# A nanobody against an Edaphobacter HMA domain

The target is an HMA (heavy-metal-associated) domain-containing protein from Edaphobacter, possibly just one domain of it. The site combines a helical face, running from T41 to R52, with a loop at G36 to C39 and a helix end and loop at E88 to F91.

Target sequence: MIRRTFLQLLTLAGAGSLTTGCTEAKAQTITYKIKGFSCVTCAAGLDVMLRRNKGILRSHSTYPEATTTIEYEPKVITPATIQSLIAEMGFTAQQQPPTNS

Starting nanobody: QVQLVESGGGLVQPGGSLRLSCAASGFTDDNYVMGWFRQDPGKEREFVAALFWVGNLTAYADSVKGRFTISRDNAKNTLYLQMNNPKPEDTAVYYCARTKGKPINLREEYFDYWGQGTQVTVSS

Computed backbone of the complex, before any changes:
Amino acid sequence: MIRRTFLQLLTLAGAGSLTTGCTEAKAQTITYKIKGFSCVTCAAGLDVMLRRNKGILRSHSTYPEATTTIEYEPKVITPATIQSLIAEMGFTAQQQPPTNS
Amino acid sequence: QVQLVESGGGLVQPGGSLRLSCAASGFTDDNYVMGWFRQDPGKEREFVAALFWVGNLTAYADSVKGRFTISRDNAKNTLYLQMNNPKPEDTAVYYCARTKGKPINLREEYFDYWGQGTQVTVSS
């Protein structure tokens, strides 16, 4: 029996087949209360800017309610980074309870 | 060297029109907000209108909605404020302003670059 064949099959099966496709279905949702919105255009502008960042899949901001709900990939970007991005844009984000955790 | 230069101010009759221009030079960043503020002597500057570079979004103060239009000409690096149907309360010094980098907040402390101002006077 060729022992190398089993080792090669194990290596190929472990290296390339299913892990990349199956793990991408784990996006998370987080909601922030936003301080500093002054108009509906500020809310729309935040969504546009956030969506330009790797790992942010969707962003939906509302005014005057001043909330932003973000769908993101936790392996790519973290809530702490998202809050820092919002701070760089001139707003302050306070985490709200997630709606689907 | 970064610079904002306003022009086009002057005397205008109520119900007329005037177009302000703001020539921008020396900027290299591509995420910014440009806008117009106005100020009466002894008062804080008041937000008038802004153009968000990303998404080409516009915002207006309630007092000017439907009368003023903000626009830009990218080839000339110039921001415009078209002032239609001006009223005496629109009389002010108008300033062009621009954020540095990423801020998209419309409060004046987020605008790092300012022009010298141009006077608009709405007569009668």
């Amino acid at each position: 029996m060729i022992r190398r064949t089993f080792l090669q099959l194990l290596t190929l099966a472990g290296a390339g087949s299913l892990t990349t496709g199956c793990t991408e279905a784990k996006a998370q949702t987080i909601t922030y209360k936003i301080k500093g919105f002054s108009c509906v255009t500020c809310a729309a502008g935040l969504d546009v800017m956030l969506r330009r960042n790797k790992g942010i899949l969707r962003s939906h901001s509302t005014y005057p309610e001043a909330t932003t709900t973000i769908e993101y990939e936790p392996k790519v970007i973290t809530p702490a980074t998202i809050q820092s991005l919002i701070a760089e844009m001139g707003f302050t984000a306070q985490q709200q309870p997630p709606t689907n955790s | 060297q970064v610079q904002l230069v306003e022009s086009g101010g002057g005397l205008v009759q109520p119900g007329g029109s005037l177009r302000l221009s703001c020539a921008a030079s020396g900027f290299t960043d591509d995420n910014y907000v440009m806008g117009w503020f106005r100020q009466d002597p002894g008062k804080e500057r008041e937000f008038v209108a802004a153009l968000f570079w990303v998404g080409n979004l516009t915002a207006y103060a309630d007092s000017v909605k439907g009368r003023f239009t903000i626009s830009r000409d990218n080839a000339k690096n110039t921001l415009y404020l078209q002032m239609n149907n001006p009223k005496p309360e629109d009389t002010a010094v108008y300033y062009c302003a621009r954020t540095k980098g990423k801020p998209i907040n419309l409060r004046e402390e987020y605008f790092d670059y300012w022009g010298q101002g141009t006077q608009v006077t709405v007569s009668s």

Numbering is sequential along each chain, with no antibody scheme applied. All structures and binding outcomes here are computer predictions rather than measurements. Each round makes a substitution in the reference, the best design so far.

## Along the target's helical face

The first round is L57D, in the nanobody's CDR2, where leucine rests against target A44. Relative to the reference, it is predicted to bind far worse. No reliable pose emerges, perhaps because a carboxylate is costly to bury against a nonpolar patch of helix.

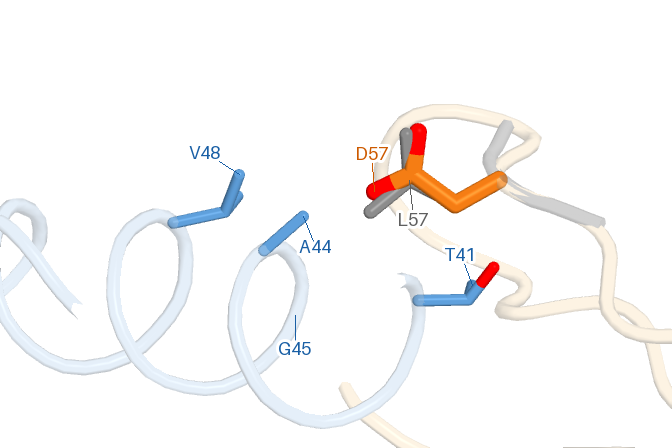
L57D laid onto the earlier design's pose near target T41, A44, G45 and V48, with the old side chain gray, the new one orange and target residues blue. Throughout, dashed lines are the polar contacts of just the one model drawn; the text goes by what most predictions agree on, which may be fewer bonds.

Next is L106Y, in CDR3, where leucine leans on target C42. Predicted binding is greatly diminished, and the model cannot place the nanobody with confidence. The space beside C42 may be too tight for a phenol ring.

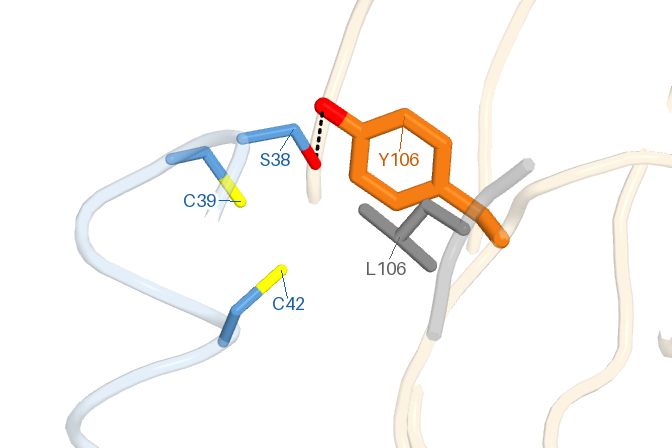
L106Y beside target S38, C39 and C42.

G55Y replaces a CDR2 glycine that only grazes target V48. Judged against the reference, it confers weaker predicted binding. The pose becomes uncertain, so contacts offer no explanation; the loop may need glycine's backbone freedom or lack room for a ring.

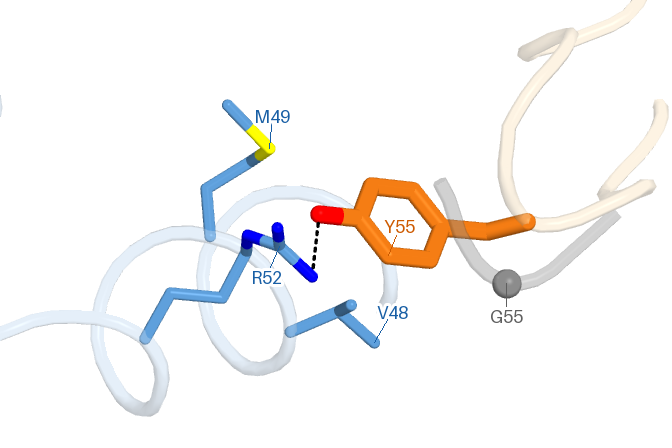
G55Y beside target V48, M49 and R52.

F52L changes the CDR2 phenylalanine lying against target T41. With this substitution, the modelled interaction is strongly reinforced, and the variant becomes the reference. Leucine only brushes T41 and G45, while the nanobody's Y32 gains contact with target M49. I suspect the smaller side chain lets the whole surface seat better against the helix.

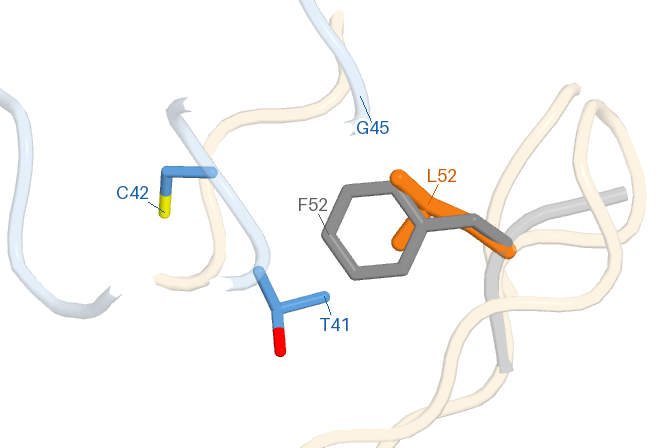
F52L beside target T41, C42 and G45.

Now consider L57W, again at the leucine on target A44. It is predicted to worsen binding sharply, leaving no dependable pose. Tryptophan is hydrophobic, so that property alone seems insufficient here; the indole is probably too bulky.

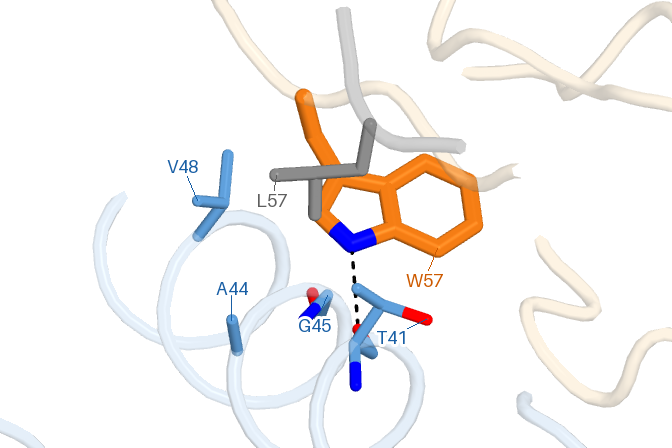
L57W beside target T41, A44, G45 and V48.

## CDR3 and the target's M89 to F91 segment

I104L alters an isoleucine that nestles among target G45, L46, M49 and F91 and makes a main-chain hydrogen bond with M89. In the model, it appears to impair binding severely. Leucine keeps that bond and touches G45, M89 and F91, but loses L46 and M49. The two side chains are isomers, so this hydrophobic pocket seems to select for isoleucine's β-branched shape.

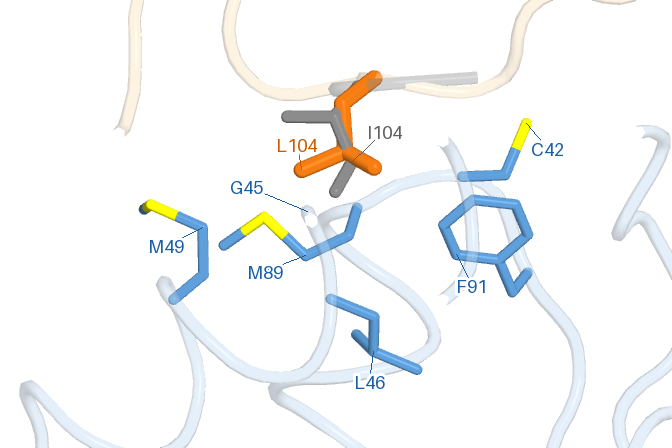
I104L among target C42, G45, L46, M49, M89 and F91.

Y110E replaces a tyrosine that lies against target G90 and hydrogen-bonds to its backbone. Relative to the reference, it is expected to bind far worse. Glutamate makes no lasting contact with the target. Glycine leaves the backbone exposed, which likely suits a flat ring carrying a hydrogen-bond donor, and a carboxylate offers neither.

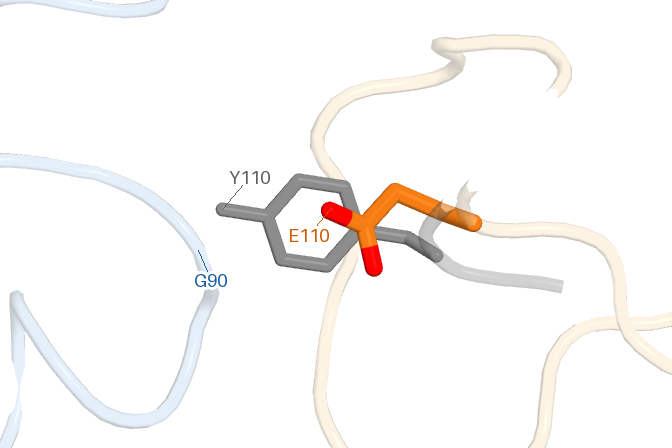
Y110E beside target G90.

I104E returns to the isoleucine held by target G45, L46, M49 and F91. Computed binding is drastically diminished, and no convincing pose remains. Glutamate presumably gives up the close fit while bringing an unpaired charge into a nonpolar pocket.

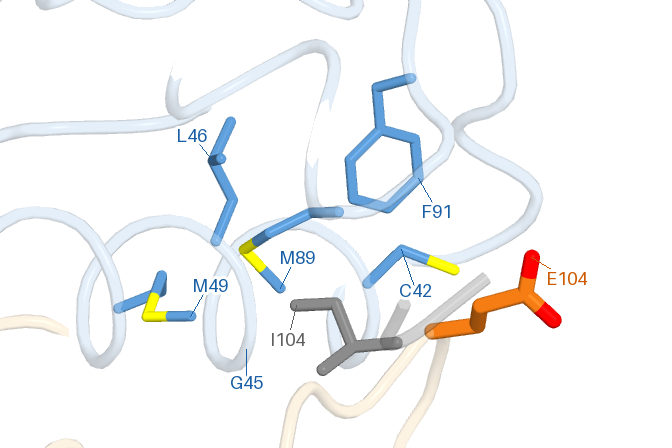
I104E among target C42, G45, L46, M49, M89 and F91.

P103V changes a proline that just skims target E88, M89 and G90. Judged against the reference, it confers improved predicted binding, and it is carried forward alongside F52L. Valine itself only skims E88 and M89, but the nanobody's K102 shifts its packing from E88 to M49 while keeping its salt bridge with E88. Removing the proline ring may let CDR3 settle more favorably.

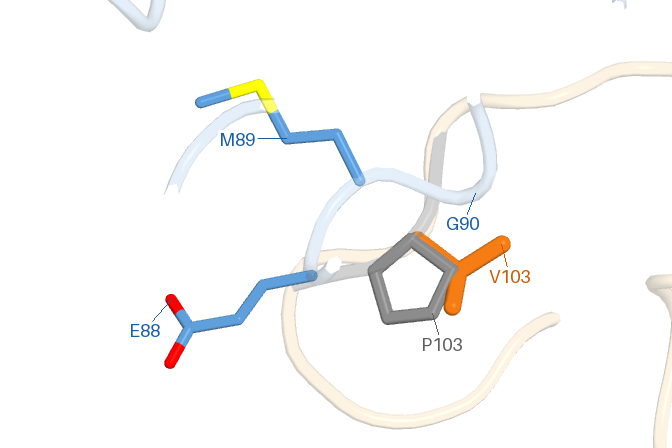
P103V beside target E88, M89 and G90.

N105D alters an asparagine that, in the new reference, hydrogen-bonds to the backbones of target G36 and G90, pairs main chains with M89, and rests on G90 and F91. With this change, the predicted interaction is badly undermined. Aspartate retains only the F91 contact; elsewhere in the nanobody, L52 slips from T41 to G45 and K102 leaves M49. Although similar in shape, aspartate cannot donate side-chain hydrogen bonds to backbone carbonyls, which probably unravels the network.

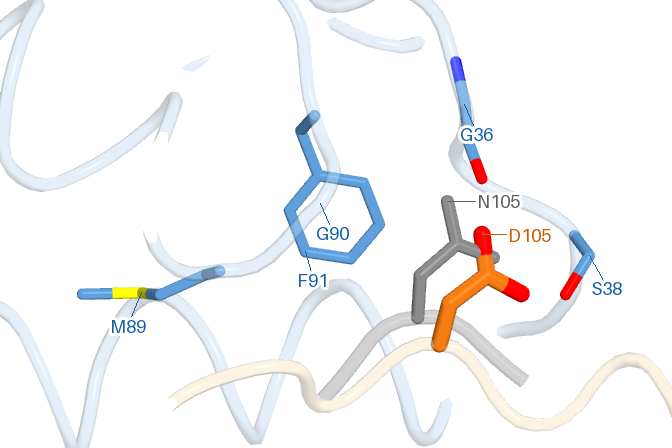
N105D beside target G36, S38, M89, G90 and F91.

## The helix flank and the G36 loop

Consider L57F, at the CDR2 leucine on target A44. It is predicted to worsen binding. The ring reaches G45 and V48 as well as A44, and the nanobody's V103 now packs against M89. The added contacts do not explain the loss, though an aromatic ring may sit awkwardly on this stretch of helix.

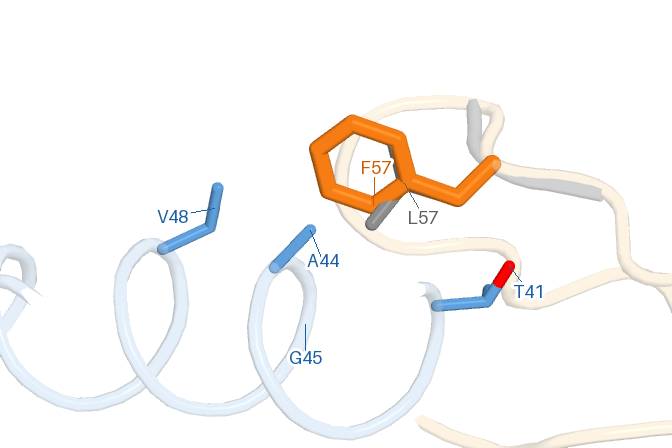
L57F beside target T41, A44, G45 and V48.

R107T shortens a CDR3 arginine that lies against target G36. It appears to have little effect on modelled binding, and the reference stands. Threonine only brushes S38, and the nanobody's I104 loses touch with L46. The arginine's contact seems to be worth little.

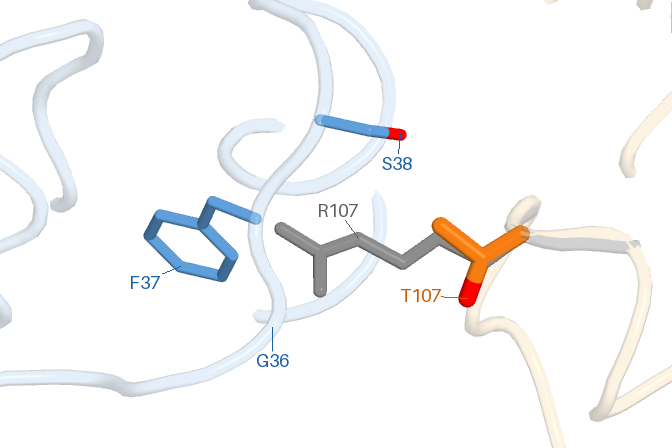
R107T beside target G36, F37 and S38.

V54I enlarges the CDR2 valine that meets target M49 and R52. Relative to the reference, it is expected to bind about the same, so valine stays. Isoleucine touches the same residues, suggesting that the extra carbon is accommodated but buries little more.

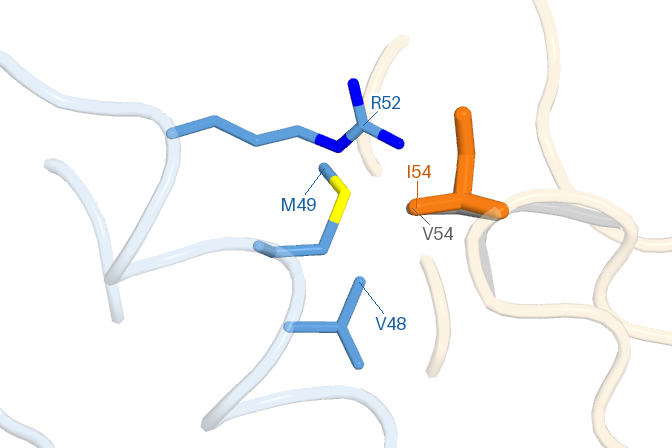
V54I beside target V48, M49 and R52.

R107S revisits the arginine on target G36. Predicted binding is essentially unaffected, and the substitution is not kept. Serine has no persistent target contact, which, together with the threonine result, suggests a peripheral position.

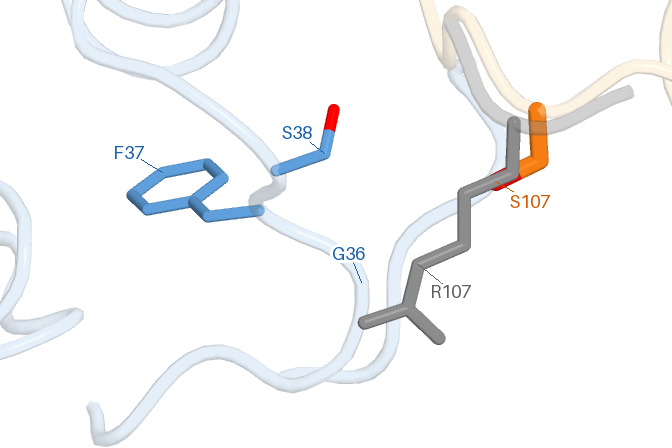
R107S beside target G36, F37 and S38.

N105K replaces the asparagine hydrogen-bonded to target G36, M89 and G90. Judged against the reference, it confers much weaker predicted binding. Lysine lies against G36, G90 and F91 and still bonds to the G90 backbone, but the bonds to G36 and M89 disappear, as does the one from the nanobody's Y110 to G90. Its L52 also moves from T41 to G45, and N31 replaces Y32 on M49. A donor alone seems inadequate; the site probably needs the short reach and geometry of the amide.

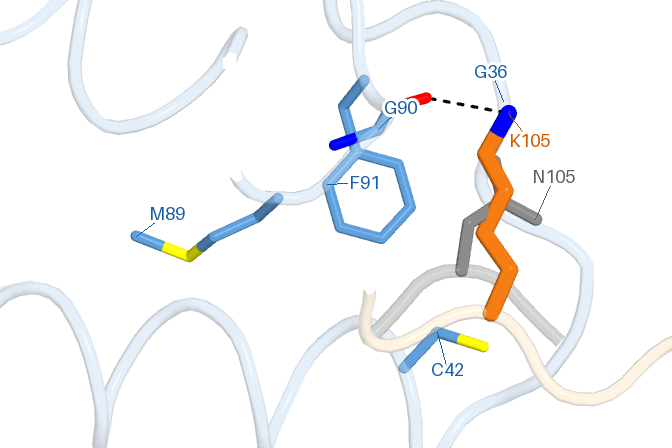
N105K beside target G36, C42, M89, G90 and F91.

L52W changes the leucine that now rests on target T41. With it, the computed interaction is heavily undermined. Tryptophan touches both T41 and C42, but the nanobody's Y32 and K102 lose M49. As with the original phenylalanine, a large ring here may prop the surfaces apart.

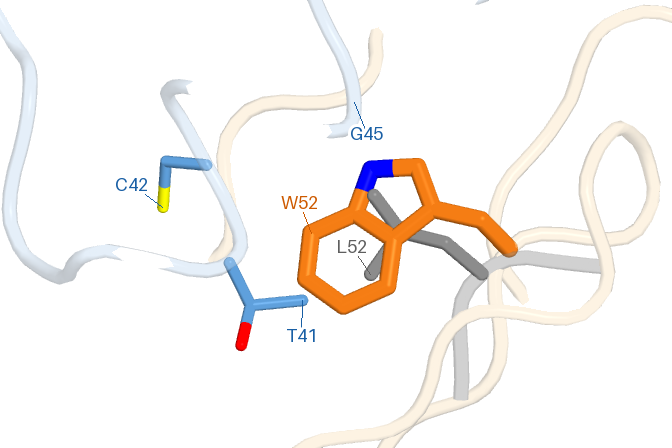
L52W beside target T41, C42 and G45.

Consider L57I, an isomer swap at the leucine on target A44. It is predicted to worsen binding. Isoleucine touches T41, A44 and V48, while the nanobody's L52 moves from T41 to G45 and K102 leaves M49. Branching closer to the backbone may nudge CDR2 out of its preferred seat.

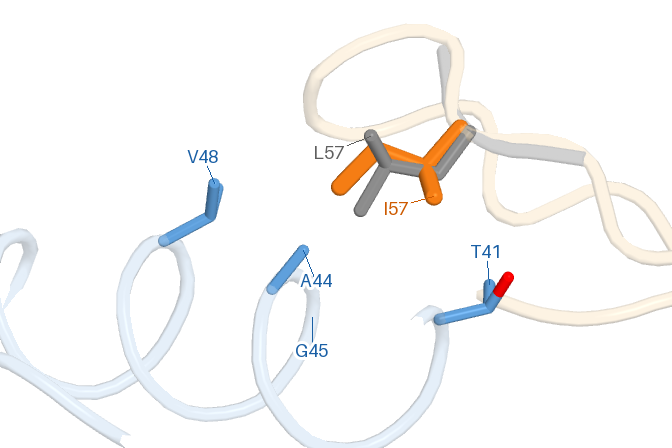
L57I beside target T41, A44, G45 and V48.

## The assembled interface

The best design overall is F52L/P103V, with a confidently modelled interface and far better predicted binding than the starting nanobody.

Final sequence: QVQLVESGGGLVQPGGSLRLSCAASGFTDDNYVMGWFRQDPGKEREFVAALLWVGNLTAYADSVKGRFTISRDNAKNTLYLQMNNPKPEDTAVYYCARTKGKVINLREEYFDYWGQGTQVTVSS

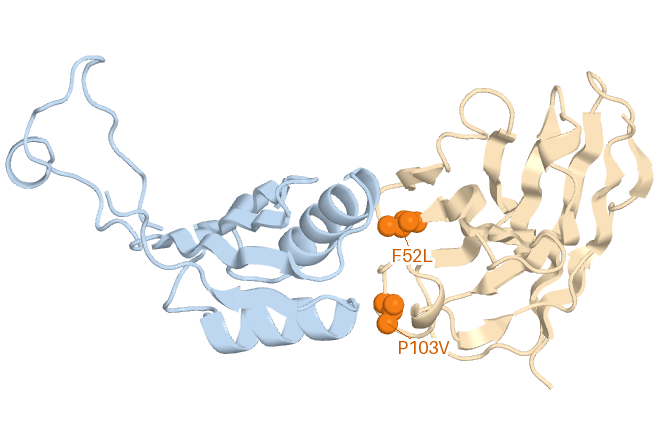
The final complex, with the target pale blue, the nanobody pale orange and the side chains that differ from the start as orange spheres.

The predictions favor a closely fitted CDR3 core. Nanobody position 104 wants isoleucine in the pocket formed by target G45, L46, M49, M89 and F91. Position 105 wants asparagine to engage the backbones of G36, M89 and G90, with tyrosine at 110 covering G90 and leucine at 106 against C42. Beside them, valine is preferred to proline at 103.

Along the helix, the predictions favor medium aliphatic side chains: leucine at 52 against target T41, leucine at 57 against A44, and valine or isoleucine at 54 against M49 and R52. Position 107 tolerates small polar residues. The nanobody's K102 salt bridge to E88, Y32 on M49, and T58 and A59 at T41 complete the interface, though none is tested directly.

The changes to avoid, by these predictions, are aromatic rings at 52, 55, 57 and 106, acids at 57, 104, 105 and 110, and lysine at 105. Even exchanging leucine and isoleucine is costly at 57 and 104, so the fit of a side chain seems to matter more than how many residues it touches.